User: The target is an integrase catalytic domain-containing protein from Bacilli, and the binder is an antibody Fv, numbered sequentially along each chain.

Target: MIHYRKILELHDEGISFRGISASTGNSRQKVTEIIGLAERKGLVCPLEEEMTDKWIEEFLFPEKSLEGSGRQPLDFDYIHKELAKPNVTLSLLHHEYEAACRANQKIPYSYRSFLRHYSRYDYLLFSNRSQWMA

Starting design: VH: EVQLVESGGDLVKPGGSLKLSCAASRFIIEEHSMSWVRQTPDKRLEWVATIFMWDGEIYYPDSVKGRFTISRDNAKNTLYLQMSSLRSEDTAMYYCARQKWGAFDYWGQGTSVTVSS VL: DVVMTQTPLSLPVSLGDQASISCRSSQSLAFFKNNHFLHWYLQKPGQSPKVLMYKATYRASGVSDRFSGSGSGTDFTLKISRVEAEDLGVYFCSQNFYLPYTFGAGTKLELK

Backbone model:
């Protein structure tokens, strides 16, 4: 597992890409890609507690996390719209998603994975409306 | 520790051109997004240009788009602002700034540009 | 464009006073987990601006703990618990999440 948090935190501390490469054991090319994507996608330090190395990897390189999983896809646009309604929670929506997955004989995402994927979607909505979308 | 030194500011007539330079020391300019910010005579700050690290994408506000070009020479560790079709409202102190996580964490001393007939 | 409105534009103080500077944005600057893309800069007389605060509440390196930032959404405040002579100058807030990047008009902190 690449230590994405450490890479971003070392950059925040002013360590050069060579220093980060040596300290984390990643190539300078990989360090550059990670920091550059983080800057472009609006992922900034200090990092939130929930932004684990796995969360960051899936945020920066999303096509590997969702594609070909064998699980029922998440309808993020639907989930986002439903959360605006009174008394609708992510727990409720996950329960409904699980029921739909069972009816379709599909493996559901766990509640933890469901929250993680929605958290990234919600963050991307702000990033996609930022200076980097113009 | 980090230093940014702007140069090339001058008095120019409307419609003229000018190229500003910003020499960076004690950091590698290619590893950071870099910006130009100007301070007009009324002391207001206005963002002018950004070149992003890694992909090199460039952004300008509408007020200078098409007239100003930001660039860098990594071998010289230097940022540039090529200005053309200058107008009186471009009169300002021009600062080179390093960008980290979107904030301008280091600024140079500035170079003065006056556009007057 | 996101408009940044600072109040007051001039803030006369005596050394040792507490000072409070307001910044209001025309759009929410909140992002994930109630963090805000709002920054503070200080321009001392005859100098270029220098970063003072990141993301509303985080002090830049070397900045005294007499400075504190607060606020949420569209309303932000910078406080100085005890003004010293080196604090005098013009304070700018800025946002850099939406293009174009925009700054407040500045608040001049000056002696009475």
């Amino acid at each position: 597992m690449i230590h994405y948090r450490k890479i971003l935190e070392l950059h925040d501390e002013g360590i050069s890409f060579r220093g980060i490469s040596a300290s984390t054991g990643n190539s300078r090319q990989k360090v550059t890609e990670i920091i550059g994507l983080a800057e472009r996608k609006g992922l900034v330090c200090p990092l939130e507690e929930e932004m684990t190395d796995k969360w960051i990897e899936e945020f920066l390189f999303p096509e590997k996390s969702l594609e070909g999983s064998g699980r029922q896809p998440l309808d993020f646009d639907y989930i986002h719209k439903e959360l605006a309604k009174p008394n609708v929670t992510l727990s409720l929506l996950h329960h409904e998603y699980e029921a739909a997955c069972r009816a379709n004989q599909k493996i559901p995402y766990s509640y933890r994975s469901f929250l993680r994927h929605y958290s990234r979607y919600d963050y991307l909505l702000f990033s996609n409306r930022s200076q980097w979308m113009a | 520790e980090v230093q940014l030194v702007e140069s090339g500011g001058d008095l120019v007539k409307p419609g003229g051109s000018l190229k500003l330079s910003c020499a960076a020391s004690r950091f590698i300019i290619e590893e950071h997004s870099m910006s130009w910010v100007r301070q007009t005579p009324d002391k207001r700050l206005e963002w002018v240009a950004t070149i992003f690290m890694w992909d090199g994408e460039i952004y300008y506000p509408d007020s200078v788009k098409g007239r100003f070009t930001i660039s860098r020479d990594n071998a010289k560790n230097t940022l540039y602002l090529q200005m053309s079709s200058l107008r009186s409202e471009d009169t300002a102190m021009y600062y080179c700034a390093r960008q980290k996580w979107g904030a301008f964490d280091y600024w140079g001393q500035g170079t003065s540009v006056t556009v007057s007939s | 464009d996101v408009v940044m409105t600072q109040t007051p534009l001039s803030l006369p103080v005596s050394l040792g006073d507490q000072a409070s500077i307001s910044c209001r944005s025309s759009q929410s600057l909140a992002f994930f987990k109630n963090n805000h893309f709002l920054h503070w800069y200080l321009q001392k007389p005859g100098q270029s601006p220098k970063v003072l605060m990141y993301k509303a509440t985080y002090r830049a390196s070397g900045v005294s703990d007499r400075f504190s930032g607060s606020g949420s959404g569209t309303d932000f405040t910078l406080k100085i618990s005890r003004v010293e002579a080196e604090d005098l100058g013009v304070y700018f807030c800025s946002q850099n999440f939406y293009l174009p990047y925009t700054f407040g008009a500045g608040t001049k902190l000056e002696l009475k």

How does it sit?

Advisor: All structures and binding outcomes here come from computation, not measurement. Heavy-chain Trp101 lies among the target's His11, Asp12, Glu39, Val44 and Cys45. Heavy-chain CDR-H2 covers the target helix from Thr32 to Arg40, while light-chain loops reach the target's Val44 to Met51 and Tyr123 to Gln131. Each design is compared with the template, the best so far.

User: What does heavy-chain D55E + light-chain F97A do?

Advisor: The pair is predicted to be tolerated, and the template stays. Glu55 loses Asp55's salt bridge to the target's Arg40. Ala97 trades a backbone hydrogen bond with the target's Gln131 for one with Ser130. Neither original contact seems essential.

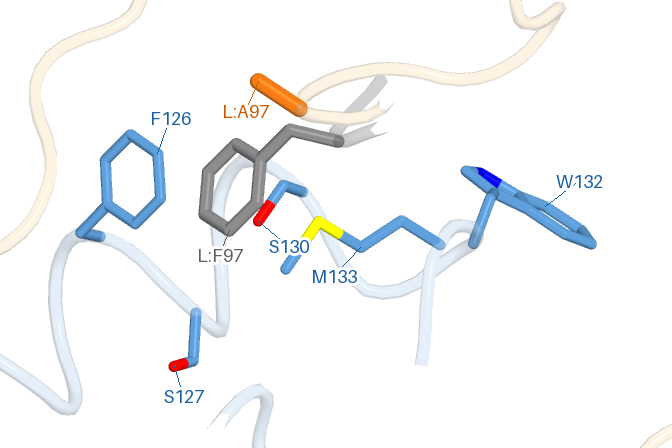
Light-chain F97A, old side chain gray and new orange, with the target's Phe126, Ser130 and Trp132 in blue. Each close-up shows one of several predicted models, with close polar atoms joined by dashes; a bond that most other predictions lack is treated as absent in the text.

User: And heavy-chain W54Y + light-chain F37I+F97A?

Advisor: Predicted binding is about unchanged, so nothing carries forward. Tyr54 leaves the target's Thr32 but hydrogen-bonds to Glu33, perhaps offsetting its smaller ring. Ile37 loses the target's Val44, and Ala97 only grazes Ser130 and Gln131.

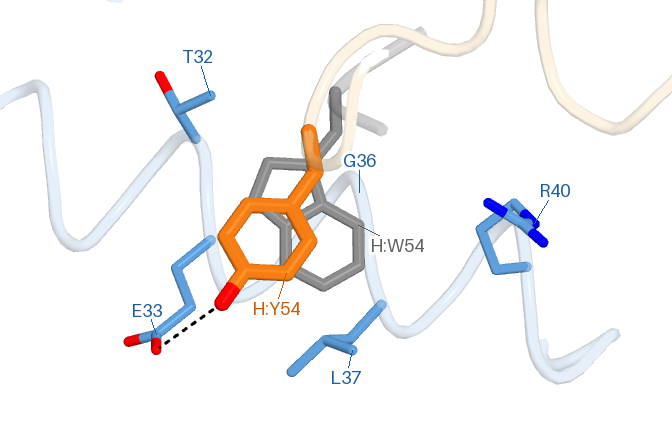
Heavy-chain W54Y beside the target's Thr32, Glu33, Gly36 and Leu37.

User: What about light-chain A30Q+Y98H?

Advisor: This is predicted to improve binding and becomes the template. Gln30, like alanine, just brushes the target's Phe126, while His98 gives up tyrosine's contact with the target's Arg129. The contacts do not explain the gain.

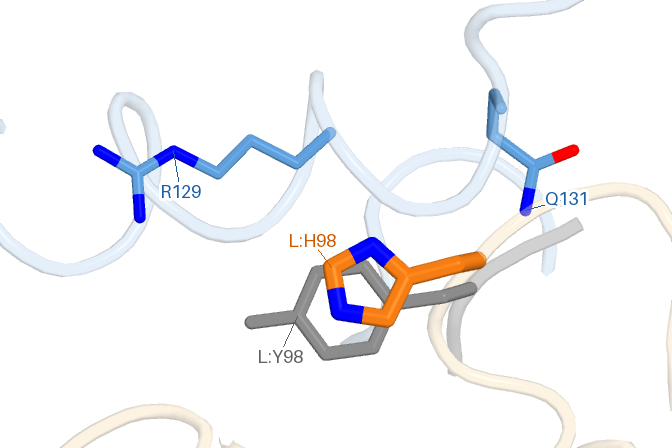
Light-chain Y98H near the target's Arg129 and Gln131.

User: How does heavy-chain E31Q + light-chain F97M fare?

Advisor: It is predicted to impair binding and is dropped. Gln31 still touches the target's Phe17 but loses the hydrogen bond to its backbone and a salt bridge to Arg28. Position 97 makes little contact either way, so losing the negative charge is the likelier cause.

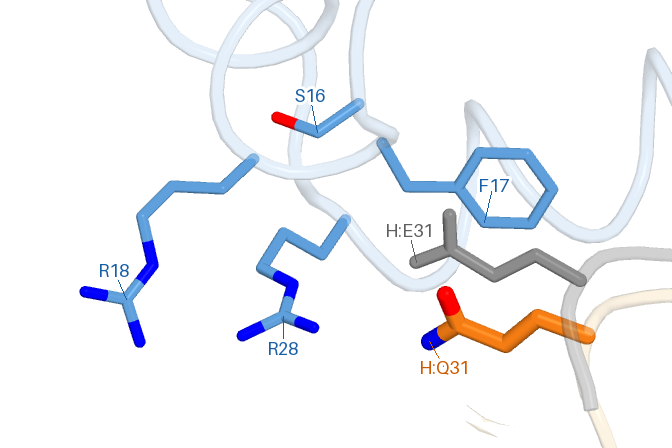
Heavy-chain E31Q with the target's Ser16, Phe17 and Arg28.

User: Heavy-chain M53F+W54Y + light-chain F31L?

Advisor: These are predicted to be advantageous, and all enter the template. Phe53 keeps methionine's contacts with the target's Phe17 and Ile35 and adds Gly36 and Glu39, so a broad ring may cover this helix better. Tyr54 again leaves the target's Thr32. Leu31 retains the target's Tyr123 and Phe126 but releases Gly42 and Ser127, and light-chain Asn34 gains hydrogen bonds to the target's Glu48. No single mutation can take the credit.

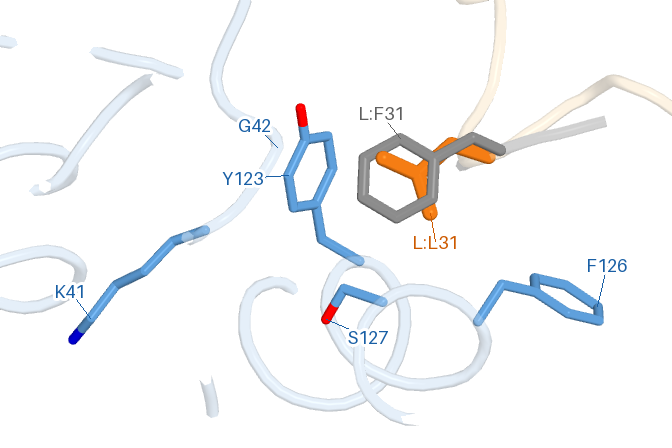
Light-chain F31L among the target's Gly42, Tyr123, Phe126 and Ser127.

User: What happens with heavy-chain H32Y+D55E + light-chain K33L+N35S?

Advisor: Binding is predicted to improve, making this the template. Tyr32 rests against the target's His11, which histidine only skimmed. Glu55 keeps the salt bridge to the target's Arg40, though with less packing, and heavy-chain Glu57 forms another. Leu33 forfeits a salt bridge to the target's Glu50, and Ser35 sheds faint contacts. The heavy-chain gains plausibly outweigh these losses.

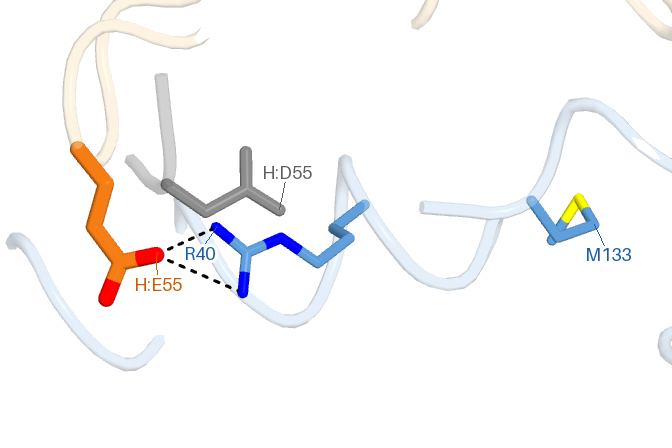
Heavy-chain D55E beside the target's Arg40 and Met133.

User: And heavy-chain S33N+G102L?

Advisor: This pair is predicted to be advantageous and joins the template. Asn33 preserves serine's hydrogen bond to the target's Glu39. Where glycine hardly reached Glu39, Leu102 nestles against it and the target's Trp132. Filling that space with a nonpolar side chain probably helps, though the mutations are not tested separately.

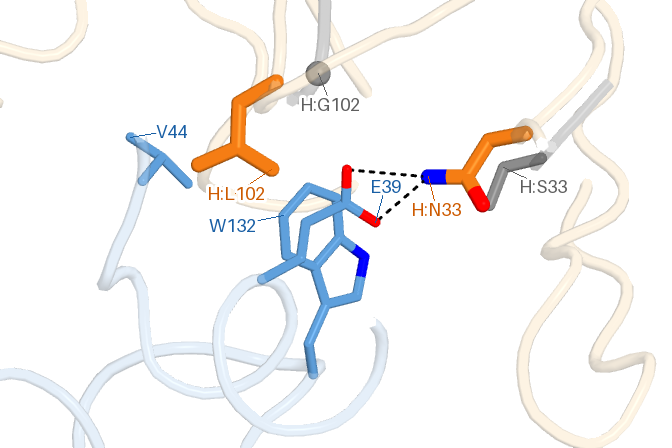
Heavy-chain G102L and S33N around the target's Glu39, Val44 and Trp132.

User: What about heavy-chain Y54F+W101L?

Advisor: It is predicted to be severely damaging, so the template stands. Phe54 keeps tyrosine's contacts. Leu101, however, loses the target's Leu8, His11, Ile35 and Glu39, along with tryptophan's hydrogen bonds to Asp12 and Glu39. Heavy-chain Lys100 also loses its salt bridge to Asp12. Leucine looks too small for this site.

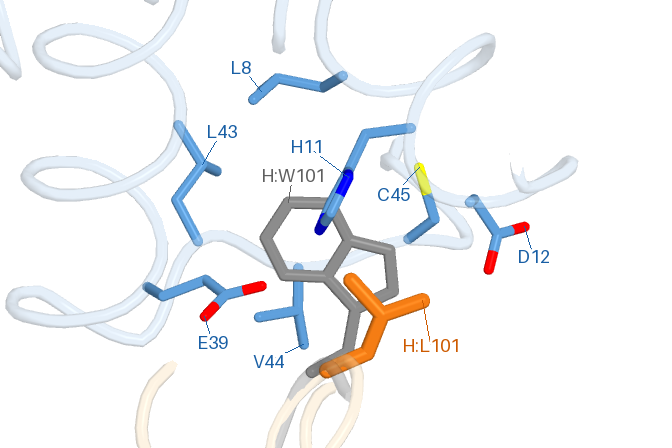
Heavy-chain W101L amid the target's Leu8, His11, Asp12, Glu39 and Val44.

User: Heavy-chain W101F + light-chain N96V+F97Q?

Advisor: These are predicted to impair binding greatly and are discarded. Phe101 keeps most of tryptophan's contacts but misses the target's Ile35 and, lacking a ring NH, cannot hydrogen-bond to Asp12. Heavy-chain Leu102 loses the target's Glu39 and Trp132. Position 96 stays out of contact, and Gln97 shifts from the target's Trp132 to Phe126. An aromatic ring alone seems insufficient at 101.

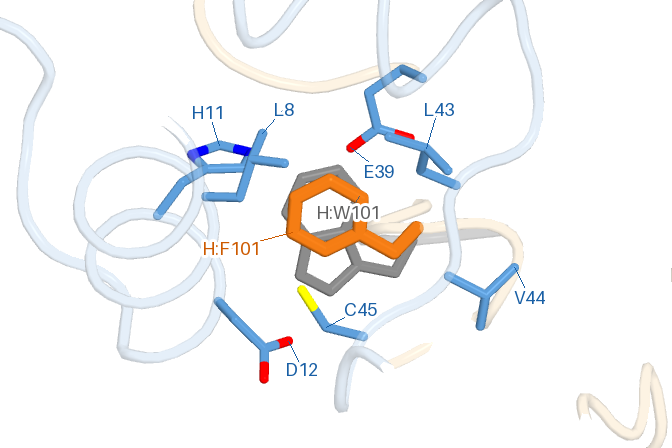
Heavy-chain W101F with the target's Leu8, His11, Asp12, Glu39 and Cys45.

User: How about heavy-chain F52Y + light-chain F97L?

Advisor: Both together are predicted to be tolerated, without displacing the template. Tyr52 meets the target's Met133, where phenylalanine only grazed Glu39. Leu97 holds the target's Trp132 as phenylalanine did, suggesting that an aliphatic side chain serves there too.

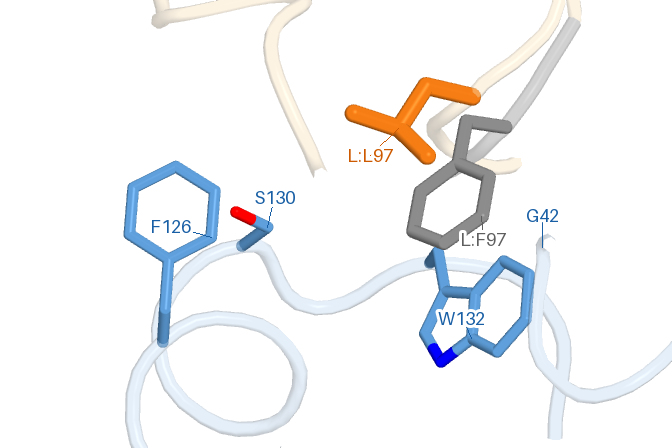
Light-chain F97L near the target's Phe126, Ser130 and Trp132.

User: What does light-chain L31G+L33K do?

Advisor: Its predicted effect is neutral, and the template remains. Gly31 gives up the target's Gly42 and Tyr123. Lys33 also leaves Tyr123 but restores the salt bridge to the target's Glu50, which may compensate for the lost packing.

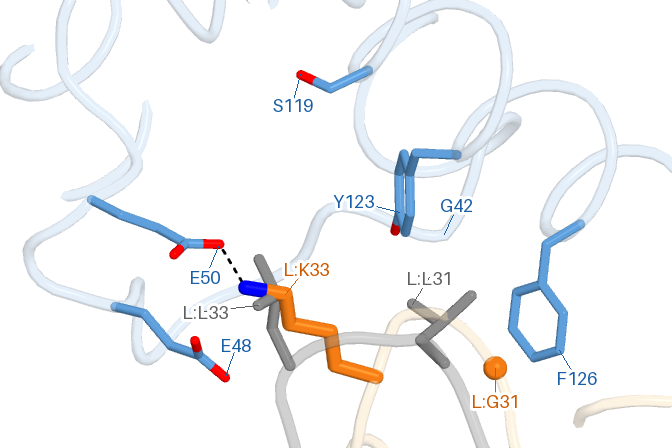
Light-chain L31G and L33K with the target's Gly42, Glu50, Tyr123 and Phe126.

User: And heavy-chain Q99F+W101L + light-chain F97A?

Advisor: The combination is predicted to be highly damaging and is set aside. Leu101 retains only the target's Val44 and Cys45. Phe99 adds a mere brush with the target's Glu39, and Ala97 loses Trp132. Every design replacing Trp101 falls sharply, which points to that residue, although other mutations always accompany it.

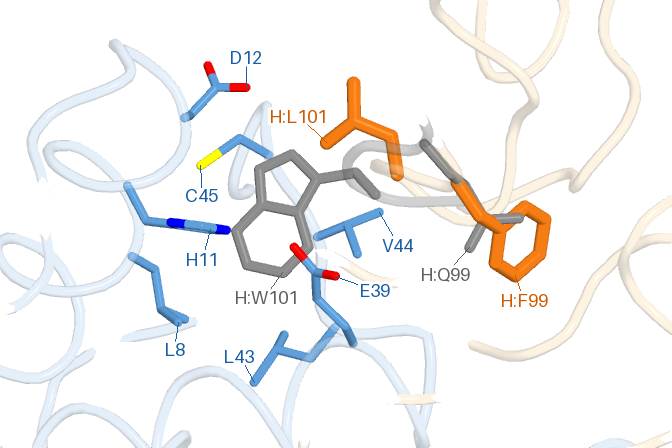
Heavy-chain W101L and Q99F by the target's His11, Asp12, Glu39, Val44 and Cys45.

User: What about heavy-chain F53Y + light-chain L31F+Y101T?

Advisor: This is predicted to impair binding severely and is not kept. Tyr53 retains phenylalanine's contacts and adds a hydrogen bond to the target's Gly36 backbone. Phe31 exchanges the target's Tyr123 for Phe59, and Thr101 grazes Trp132, where tyrosine had no steady contact. Elsewhere, heavy-chain Asn33 loses its hydrogen bond to the target's Glu39, and Lys100 its salt bridge to Asp12. Those indirect losses may matter, but the responsible mutation is unclear.

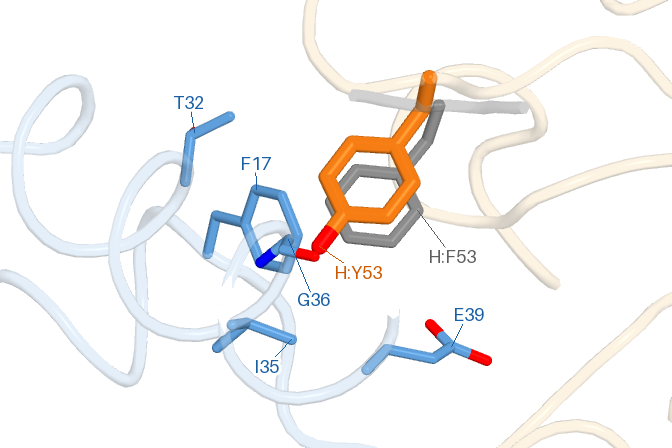
Heavy-chain F53Y against the target's Phe17, Thr32, Ile35 and Gly36.

User: Heavy-chain F52Y + light-chain L31Y+L99F?

Advisor: These are predicted to be damaging, so the template is retained. Tyr52 gains the target's Arg40. Tyr31 leaves the target's Tyr123 and hydrogen-bonds to Lys41's backbone, while Phe99 moves from the target's Gln131 to Trp132. Heavy-chain Lys100 again loses its salt bridge to the target's Asp12. Since F52Y appears in a tolerated design, the bulkier light-chain residues are likelier causes.

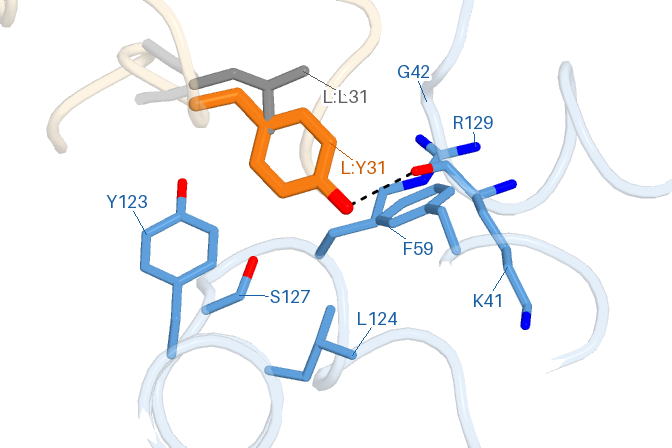
Light-chain L31Y near the target's Lys41, Gly42, Phe59 and Tyr123.

User: Which design is best overall?

Advisor: The one carrying heavy-chain H32Y+S33N+M53F+W54Y+D55E+G102L and light-chain A30Q+F31L+K33L+N35S+Y98H. It is predicted to bind far better than the start, with a confidently modelled interface.

Final design: VH: EVQLVESGGDLVKPGGSLKLSCAASRFIIEEYNMSWVRQTPDKRLEWVATIFFYEGEIYYPDSVKGRFTISRDNAKNTLYLQMSSLRSEDTAMYYCARQKWLAFDYWGQGTSVTVSS VL: DVVMTQTPLSLPVSLGDQASISCRSSQSLQLFLNSHFLHWYLQKPGQSPKVLMYKATYRASGVSDRFSGSGSGTDFTLKISRVEAEDLGVYFCSQNFHLPYTFGAGTKLELK

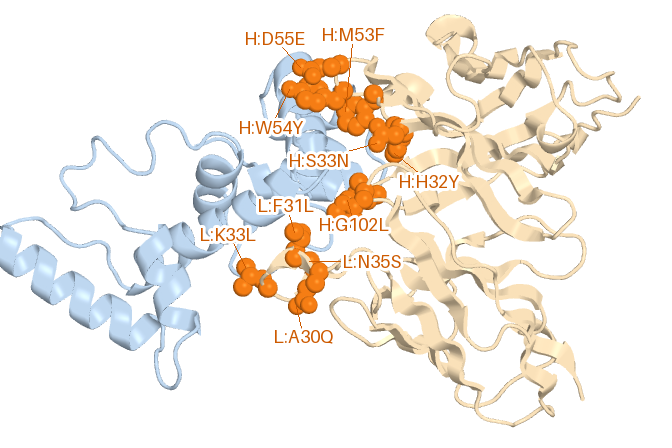
The final complex, target pale blue and binder pale orange, with side chains that differ from the start as orange spheres.

User: What does this target want from a binder?

Advisor: The predictions favor tryptophan at heavy-chain 101 above all, apparently because it both spans the target's surface from Leu8 to Cys45 and hydrogen-bonds to Asp12. Beside it, they favor Lys100 pairing with the target's Asp12, nonpolar Leu102 against Glu39 and Trp132, and a hydrogen-bonding side chain at heavy-chain 33 for Glu39. Aromatic residues suit heavy-chain 32, 53 and 54, covering the target's His11, Phe17 and the helix around Gly36. Acidic residues suit heavy-chain 31, near the target's Phe17 backbone, and 55 and 57, facing Arg40.

The light chain looks more permissive, notably at 33 and 97, with leucine favored at 31. The predictions argue against shrinking heavy-chain Trp101, neutralizing heavy-chain Glu31, or making combinations that disrupt the bonds to the target's Asp12 and Glu39. Most of these preferences are inferred from mutations made together.